A binder to this site has to solve a mixed chemical problem: oily and aromatic side chains lie beside acidic and basic ones, and any backbone it covers needs hydrogen-bond partners to replace water. The target is a peptidase A2 domain-containing protein from a Geodermatophilaceae bacterium, and the binder is a nanobody. All structures and changes in binding here are computed predictions, not measurements.

Target: MADVWLDGLDTGPLACLVDTGALRTRFSRALAELAGIDVDTSVSHVVVVGGIEVSAAPALVSLRMQGADETLGWEATVWFCDPWPFPFQLLGLEGFLQHFRVTLSAYHEWLECHPET

Starting nanobody: QVQLQESGGGLVQAGGSLRLSCAASGTISRFFAMGWYRQAPGKEREFVATIFGRRFTDYADSVKGRFTISRDNAKNTVYLQMNSLKPEDTAVYYCAVLLPKGVVRLTEMDYWGQGTQVTVSS

Predicted complex (target, then binder):
């Protein structure tokens, strides 16, 4: 799980699962509402997330991660989904993995994210 | 390229307020972050405040609670509202911007203004 801050949300970081099988970064629609983010409903569509059908709409947002001795920021298109079936958010290829080199060890229960630039 | 024009500096009595503005012009019309730094005579330039995105703001400890950074993206302008000014705030204040790119370190700026003098008398 990675901690990610969403611009406009002052309740602390989001717990995010890095999902190498996901094309898109997806968050609960409720987070857009809390953060004051306007999603583009003109391009919304239905997808299956966690075995249920959800309505997803995109927005371009600023995201932040806290490193050991630095703060990293980037912009991402995030698809905000309703309903949302998880207690965590999903980091996919678009909006996350295209920007970071991710190393993980399931045996030791850790992951590391390093910017690809 | 980017040109940065600071305004709003000047002489003010301790306890007073000033509002700095910095307008960005040129061929680039969007920035990841905008910020303010300052340099007093004989000292190194120091971080004052930044704003990343809409609401990701950060402040030096010495100015927290007294200074407020904000931005107007339609005008490509960043503001610094400085309240409860102290003689220690006397410095040349520099505007800086960070260009859109992949992942950025929020402590490194790409372009700098020429600075505006702020003098706080006791």
């Amino acid at each position: 799980m990675a901690d990610v801050w969403l611009d406009g949300l002052d309740t602390g970081p989001l717990a995010c699962l890095v999902d190498t099988g996901a094309l898109r970064t997806r968050f609960s629609r409720a987070l857009a509402e809390l953060a004051g983010i306007d999603v583009d409903t003109s391009v919304s569509h239905v997808v299956v997330v966690g075995g249920i059908e959800v309505s997803a709409a995109p927005a371009l947002v600023s995201l932040r991660m806290q490193g050991a001795d630095e703060t990293l920021g980037w912009e991402a298109t995030v698809w905000f989904c309703d309903p949302w079936p998880f207690p965590f958010q999903l980091l996919g290829l678009e909006g996350f993995l295209q920007h970071f080199r991710v190393t993980l060890s399931a045996y030791h229960e850790w992951l590391e994210c390093h910017p690809e630039t | 390229q980017v040109q940065l024009q600071e305004s709003g500096g000047g002489l003010v009595q301790a306890g007073g307020s000033l509002r700095l503005s910095c307008a960005a012009s040129g061929t680039i019309s969007r920035f990841f972050a905008m910020g303010w730094y300052r340099q007093a005579p004989g000292k190194e330039r120091e971080f004052v405040a930044t704003i990343f995105g809409r609401r990701f703001t950060d402040y030096a400890d010495s100015v927290k609670g007294r200074f407020t950074i904000s931005r107007d993206n339609a005008k490509n302008t960043v503001y610094l509202q400085m309240n409860s000014l102290k003689p220690e705030d006397t410095a040349v204040y520099y505007c800086a911007v960070l260009l859109p790119k992949g992942v950025v370190r929020l402590t490194e700026m790409d372009y700098w203004g020429q600075g505006t003098q702020v003098t706080v008398s006791s």

Numbering runs sequentially along each chain, with no antibody scheme. Swaps are always in the binder, and each variant is compared with the template, the best design so far.

## Variant 1: position 55

With R to V at position 55, in CDR2, predicted affinity falls. R55 packs against target G8 and hydrogen-bonds through its backbone to target D7. The valine variant has no reliable docked structure, so contacts cannot explain the loss.

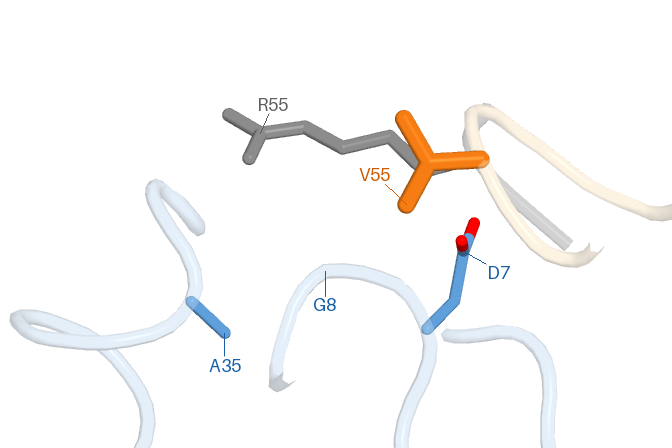
R to V at position 55 near target D7, G8 and A35, with the old side chain gray, the new one orange and the target blue. These views use one predicted model apiece and draw its polar contacts as dashes; a bond that most other predictions lack is treated as absent in the text.

## Variant 2: positions 56, 57 and 98

Together, F to L at position 56, T to S at 57 and L to S at 98 are predicted to be beneficial. L56 keeps phenylalanine's contacts with target W5, D7 and S62 through R64, giving up L6. S57 grazes target R64, and neither residue at 98 makes steady contact. Binder F32 spreads onto target S62, G73 and W74, while F52 leaves S62 and W74. Credit cannot yet be divided, and all three swaps enter the template.

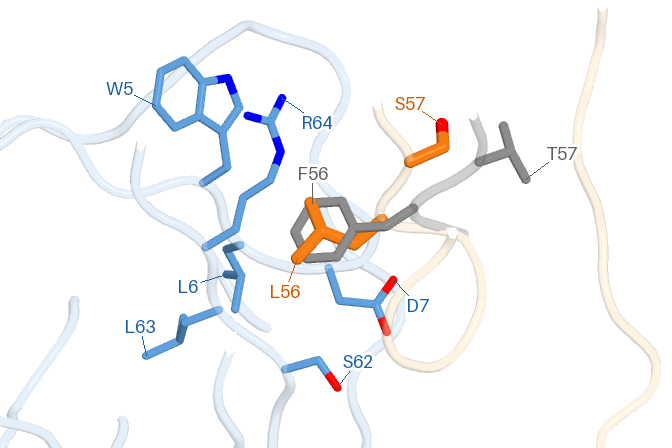
F to L at 56 and T to S at 57, with target W5, D7, S62 and R64.

## Variant 3: position 56

Reverting L to F at position 56 lowers predicted affinity, so leucine itself contributes. The ring regains target L6, but the backbone hydrogen bond to D7 disappears and binder F32 loses target S62. The extra bulk may shift the loop.

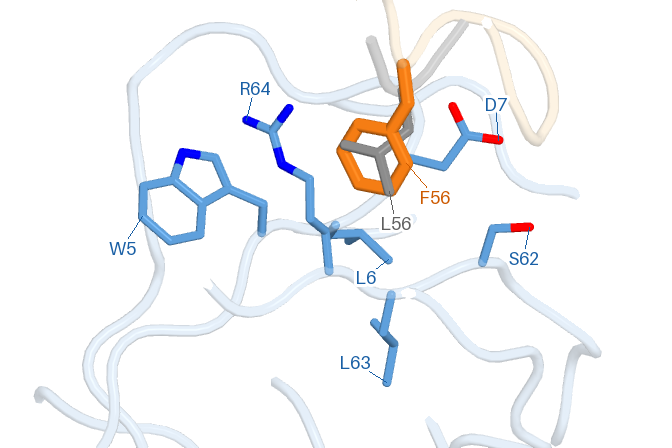
L to F at 56, with target W5, L6, D7 and S62 through R64.

## Variant 4: position 54

R to S at position 54 is predicted to be deleterious. R54 forms a salt bridge with target D7 and hydrogen-bonds to the backbone of D7 and A35. Serine still bonds to D7 but lacks the charge and reach, and binder R55 also loses a salt bridge to target D10.

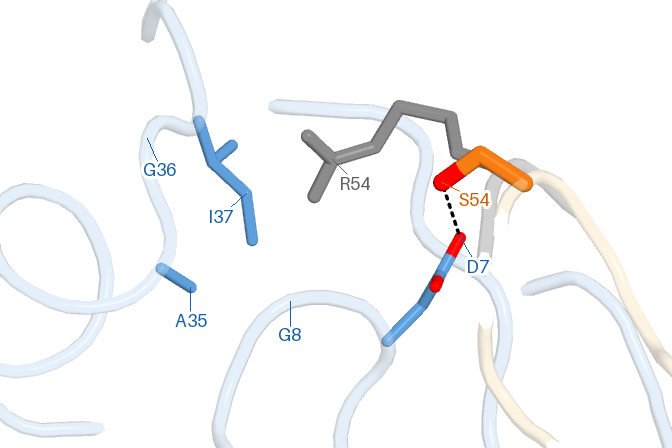
R to S at 54, with target D7, G8 and A35 through I37.

## Variant 5: position 106

Predicted affinity rises sharply with L to V at position 106, in CDR3. The template's leucine only packs against target T71. Valine adds packing on E70 and backbone hydrogen bonds to both, while binder T107 also settles against E70. Short and β-branched, valine probably helps this segment lie along the target strand. V106 joins the template.

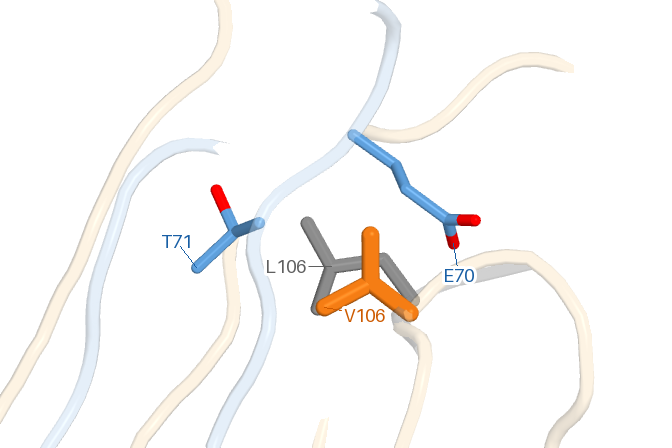
L to V at 106, with target E70 and T71.

## Variant 6: positions 30, 56 and 103

Combining R to E at position 30, L to I at 56 and V to M at 103 is predicted to be strongly deleterious. No dependable binding mode emerges. Glutamate may repel target E75, the salt-bridge partner of R30, but the other swaps reshape hydrophobic contacts, so blame cannot be assigned.

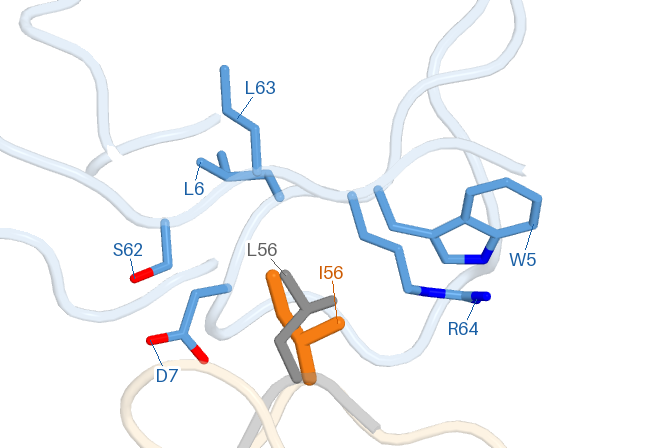
L to I at 56, with target W5, D7, S62 and R64.

## Variant 7: position 56

L to R at position 56 sends predicted affinity down steeply, and the complex cannot be modelled with confidence. Leucine sits against target W5, L63 and R64, where a long, positive side chain would plausibly be crowded and repelled.

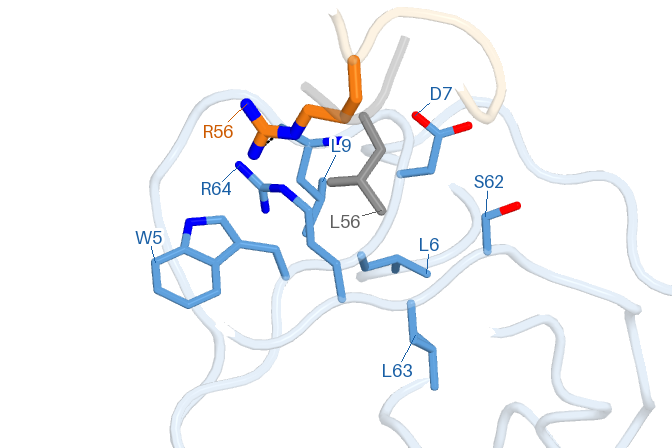
L to R at 56, with target W5, D7, L9 and R64.

## Variant 8: position 30

R to N at position 30, in CDR1, is predicted to be neutral. The salt bridge to target E75 goes, and asparagine finds no lasting partner. That ion pair apparently adds little, and the template keeps R30.

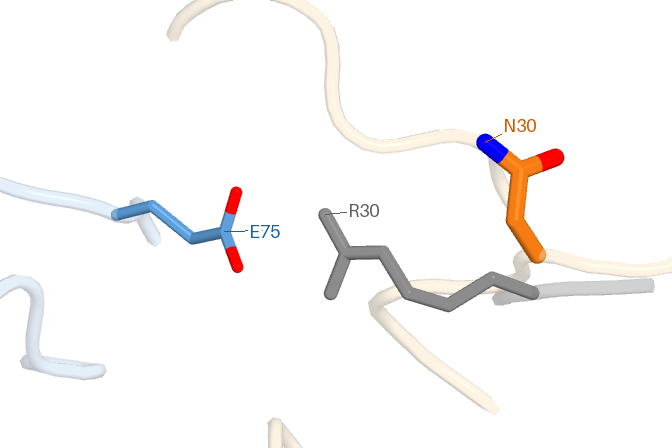
R to N at 30, with target E75.

## Variant 9: positions 50, 53 and 56

Predicted affinity falls with T to L at position 50, G to Y at 53 and L to Y at 56. L50 loses a faint contact with target T71, and Y53, like glycine, only brushes D7 and S62. Y56 holds D7 and R64 but leaves W5, S62 and L63. That lost packing is a plausible cause, though no swap is isolated.

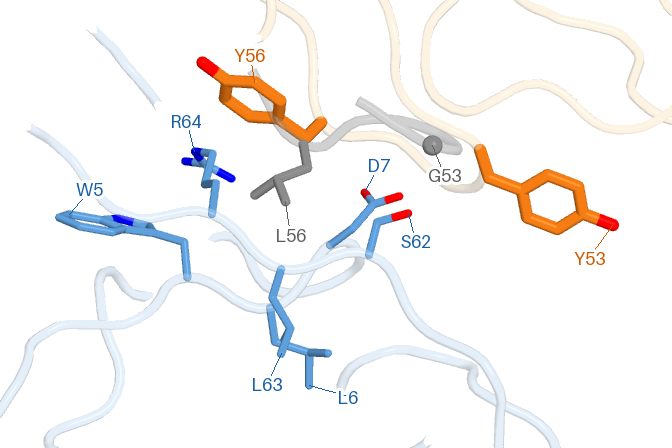
L to Y at 56 and G to Y at 53, with target W5, D7, S62 and R64.

## Variant 10: positions 52, 57 and 103

F to I at position 52, S to D at 57 and V to I at 103 bring a large drop in predicted affinity. I52 keeps target R64 but loses T71 and G73. D57 retains serine's backbone bond to R64, while neighboring binder D58 loses its salt bridge to that residue. I103 adds target W74 to valine's contacts, but whatever this offers does not rescue the combination.

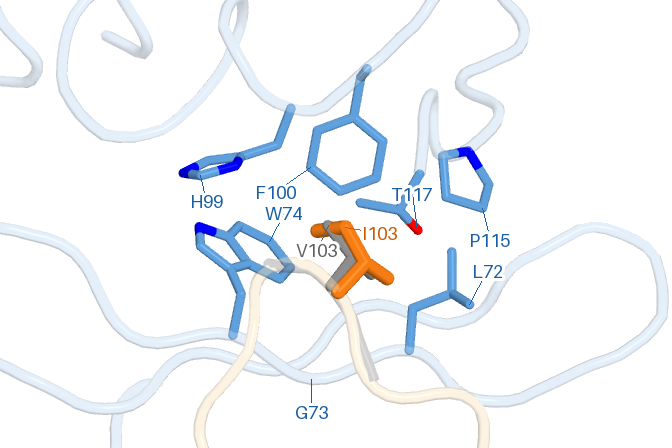
V to I at 103, with target L72, W74, H99, F100 and P115.

## Variant 11: position 55

R to T at position 55 is predicted to be deleterious. Threonine preserves the contacts with target D7 and G8 and adds a hydrogen bond to D7, but the D10 salt bridge is lost. Since valine also falls short, this acidic loop seems to favor arginine's length and charge.

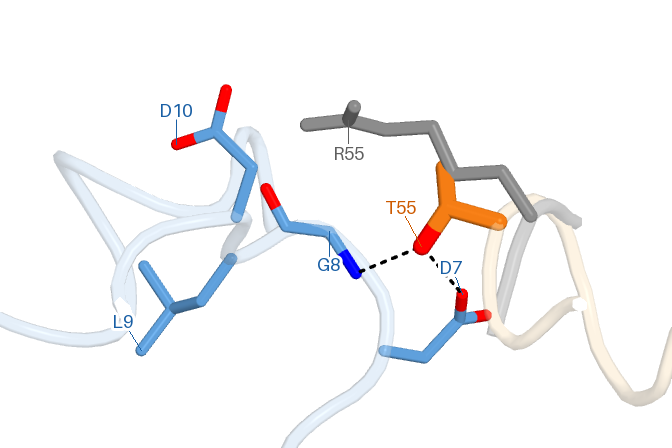
R to T at 55, with target D7 through D10.

## Variant 12: positions 57, 103 and 104

With S to H at position 57, V to Y at 103 and V to L at 104, predicted affinity plunges. No trustworthy pose remains. Tyrosine may overfill the space V103 occupies among target L72, H99, F100 and P115. However, binder S57 and V104 make backbone bonds to target R64 and G73, and either could be disturbed.

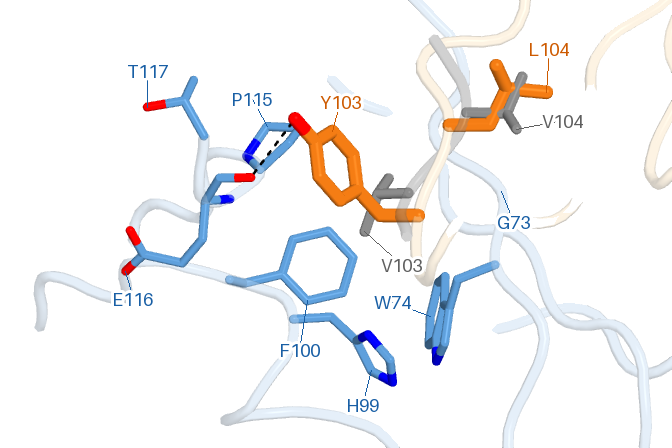
V to Y at 103 and V to L at 104, with target G73, W74, H99, F100 and P115.

## Variant 13: positions 50, 55 and 56

T to I at position 50, R to L at 55 and L to W at 56 are together predicted to be highly deleterious. I50 drops the faint contact with target T71, L55 loses G8 and D10, and W56 loses W5, S62 and L63. These larger or oilier residues make poorer contact, though their individual costs are unknown.

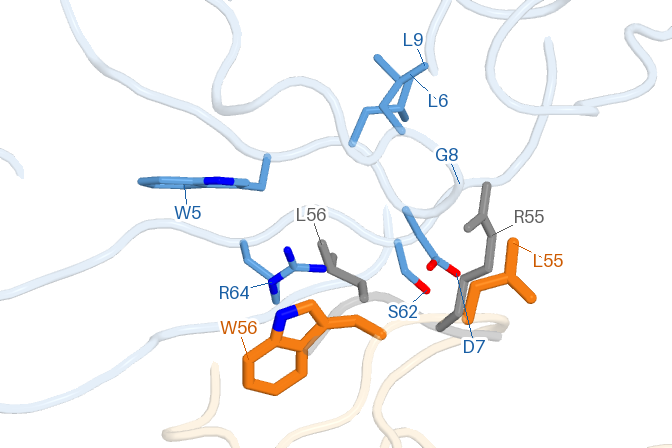
L to W at 56 and R to L at 55, with target W5, D7, G8, S62 and R64.

## Variant 14: position 100

Predicted affinity rises with P to S at position 100, in CDR3. Proline hardly reaches target E75, whereas serine packs against it and supplies a hydrogen bond, which proline cannot donate. Binder F52 gains target L72, and R30 gives up its apparently dispensable salt bridge to E75. S100 is carried into the template.

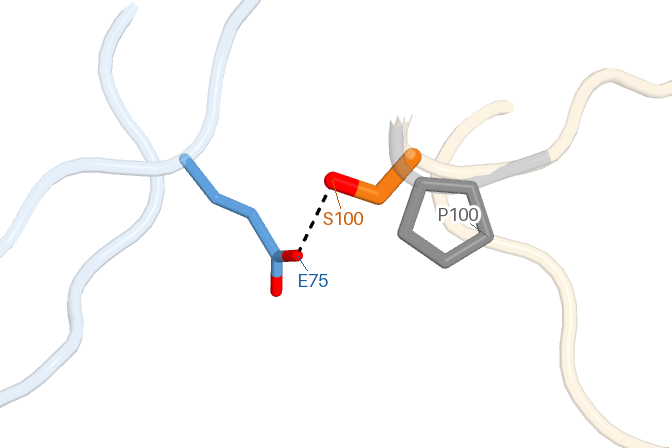
P to S at 100, with target E75.

## Variant 15: position 52

F to Y at position 52 lowers predicted affinity greatly. The ring keeps target R64 and G73 but loses T71 and L72, and binder S100, V106 and T107 lose contacts with target E75 or E70. The added hydroxyl probably lacks room and unsettles CDR3.

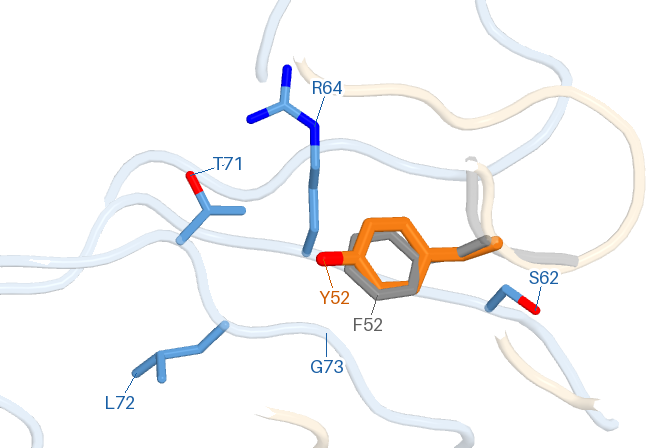
F to Y at 52, with target S62, R64 and T71 through G73.

## Variant 16: positions 54, 56 and 57

R to G at position 54, L to E at 56 and S to D at 57 are predicted to be severely deleterious. The binder's placement becomes uncertain. Removing R54's salt bridge while adding acids near target D7 is a likely cause, but the swaps cannot be separated.

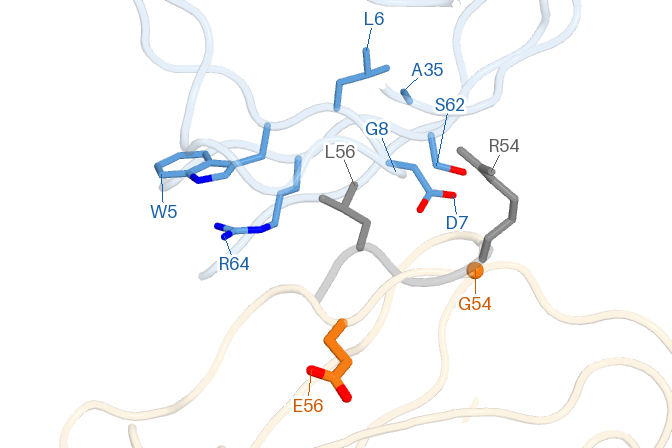
L to E at 56 and R to G at 54, laid onto the template's pose, with target W5, D7, A35 and R64.

## Variant 17: position 56

In the current template, L to F at position 56 makes predicted affinity fall steeply. Again the ring gains target L6 at the cost of the backbone bond to D7. Binder F32 loses target S62 and F52 loses T71 and L72, suggesting that the bulk displaces neighboring rings.

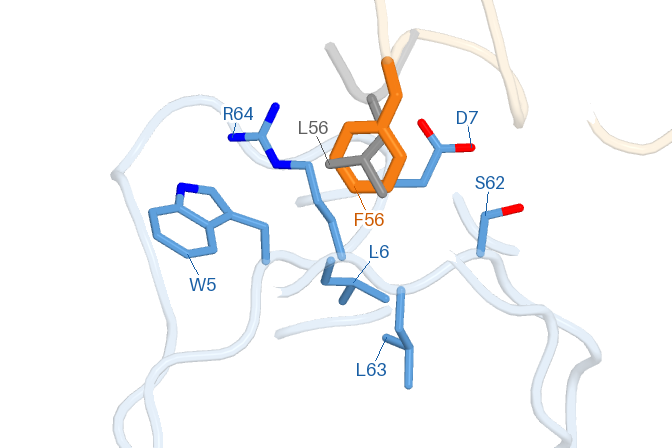
L to F at 56 in the current template, with target W5, L6, D7 and S62 through R64.

## What this target wants

The best design is variant 14, which carries L56, S57, S98, S100 and V106. Its modelled interface is confident, and its predicted affinity is far above that of the start.

Final nanobody: QVQLQESGGGLVQAGGSLRLSCAASGTISRFFAMGWYRQAPGKEREFVATIFGRRLSDYADSVKGRFTISRDNAKNTVYLQMNSLKPEDTAVYYCAVSLSKGVVRVTEMDYWGQGTQVTVSS

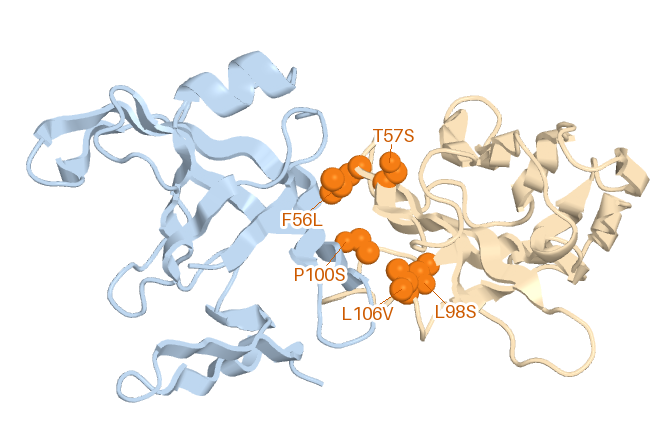
The final complex, target pale blue and binder pale orange, with side chains changed from the start as orange spheres.

In CDR2, the predictions favor arginines at 54 and 55, facing target D7 and D10. They favor leucine at 56, against target W5 and S62 through R64, and phenylalanine at 52, against T71 through G73. Binder D58 pairs with target R64 and F32 covers S62 and G73 through E75, though neither is varied.

In CDR3, they favor valine at 106 and a small hydrogen-bond donor, serine, at 100 beside target E75. Binder V104 and V106 pair backbone to backbone with target G73 and T71, and R105 and T107 engage E70. V103 fills a largely hydrophobic pocket, although its replacements are tested only in combinations.

The predictions argue against aromatic or charged residues at 56, a hydroxyl on the ring at 52, and short, uncharged replacements for R54 or R55. The salt bridge from binder R30 appears expendable.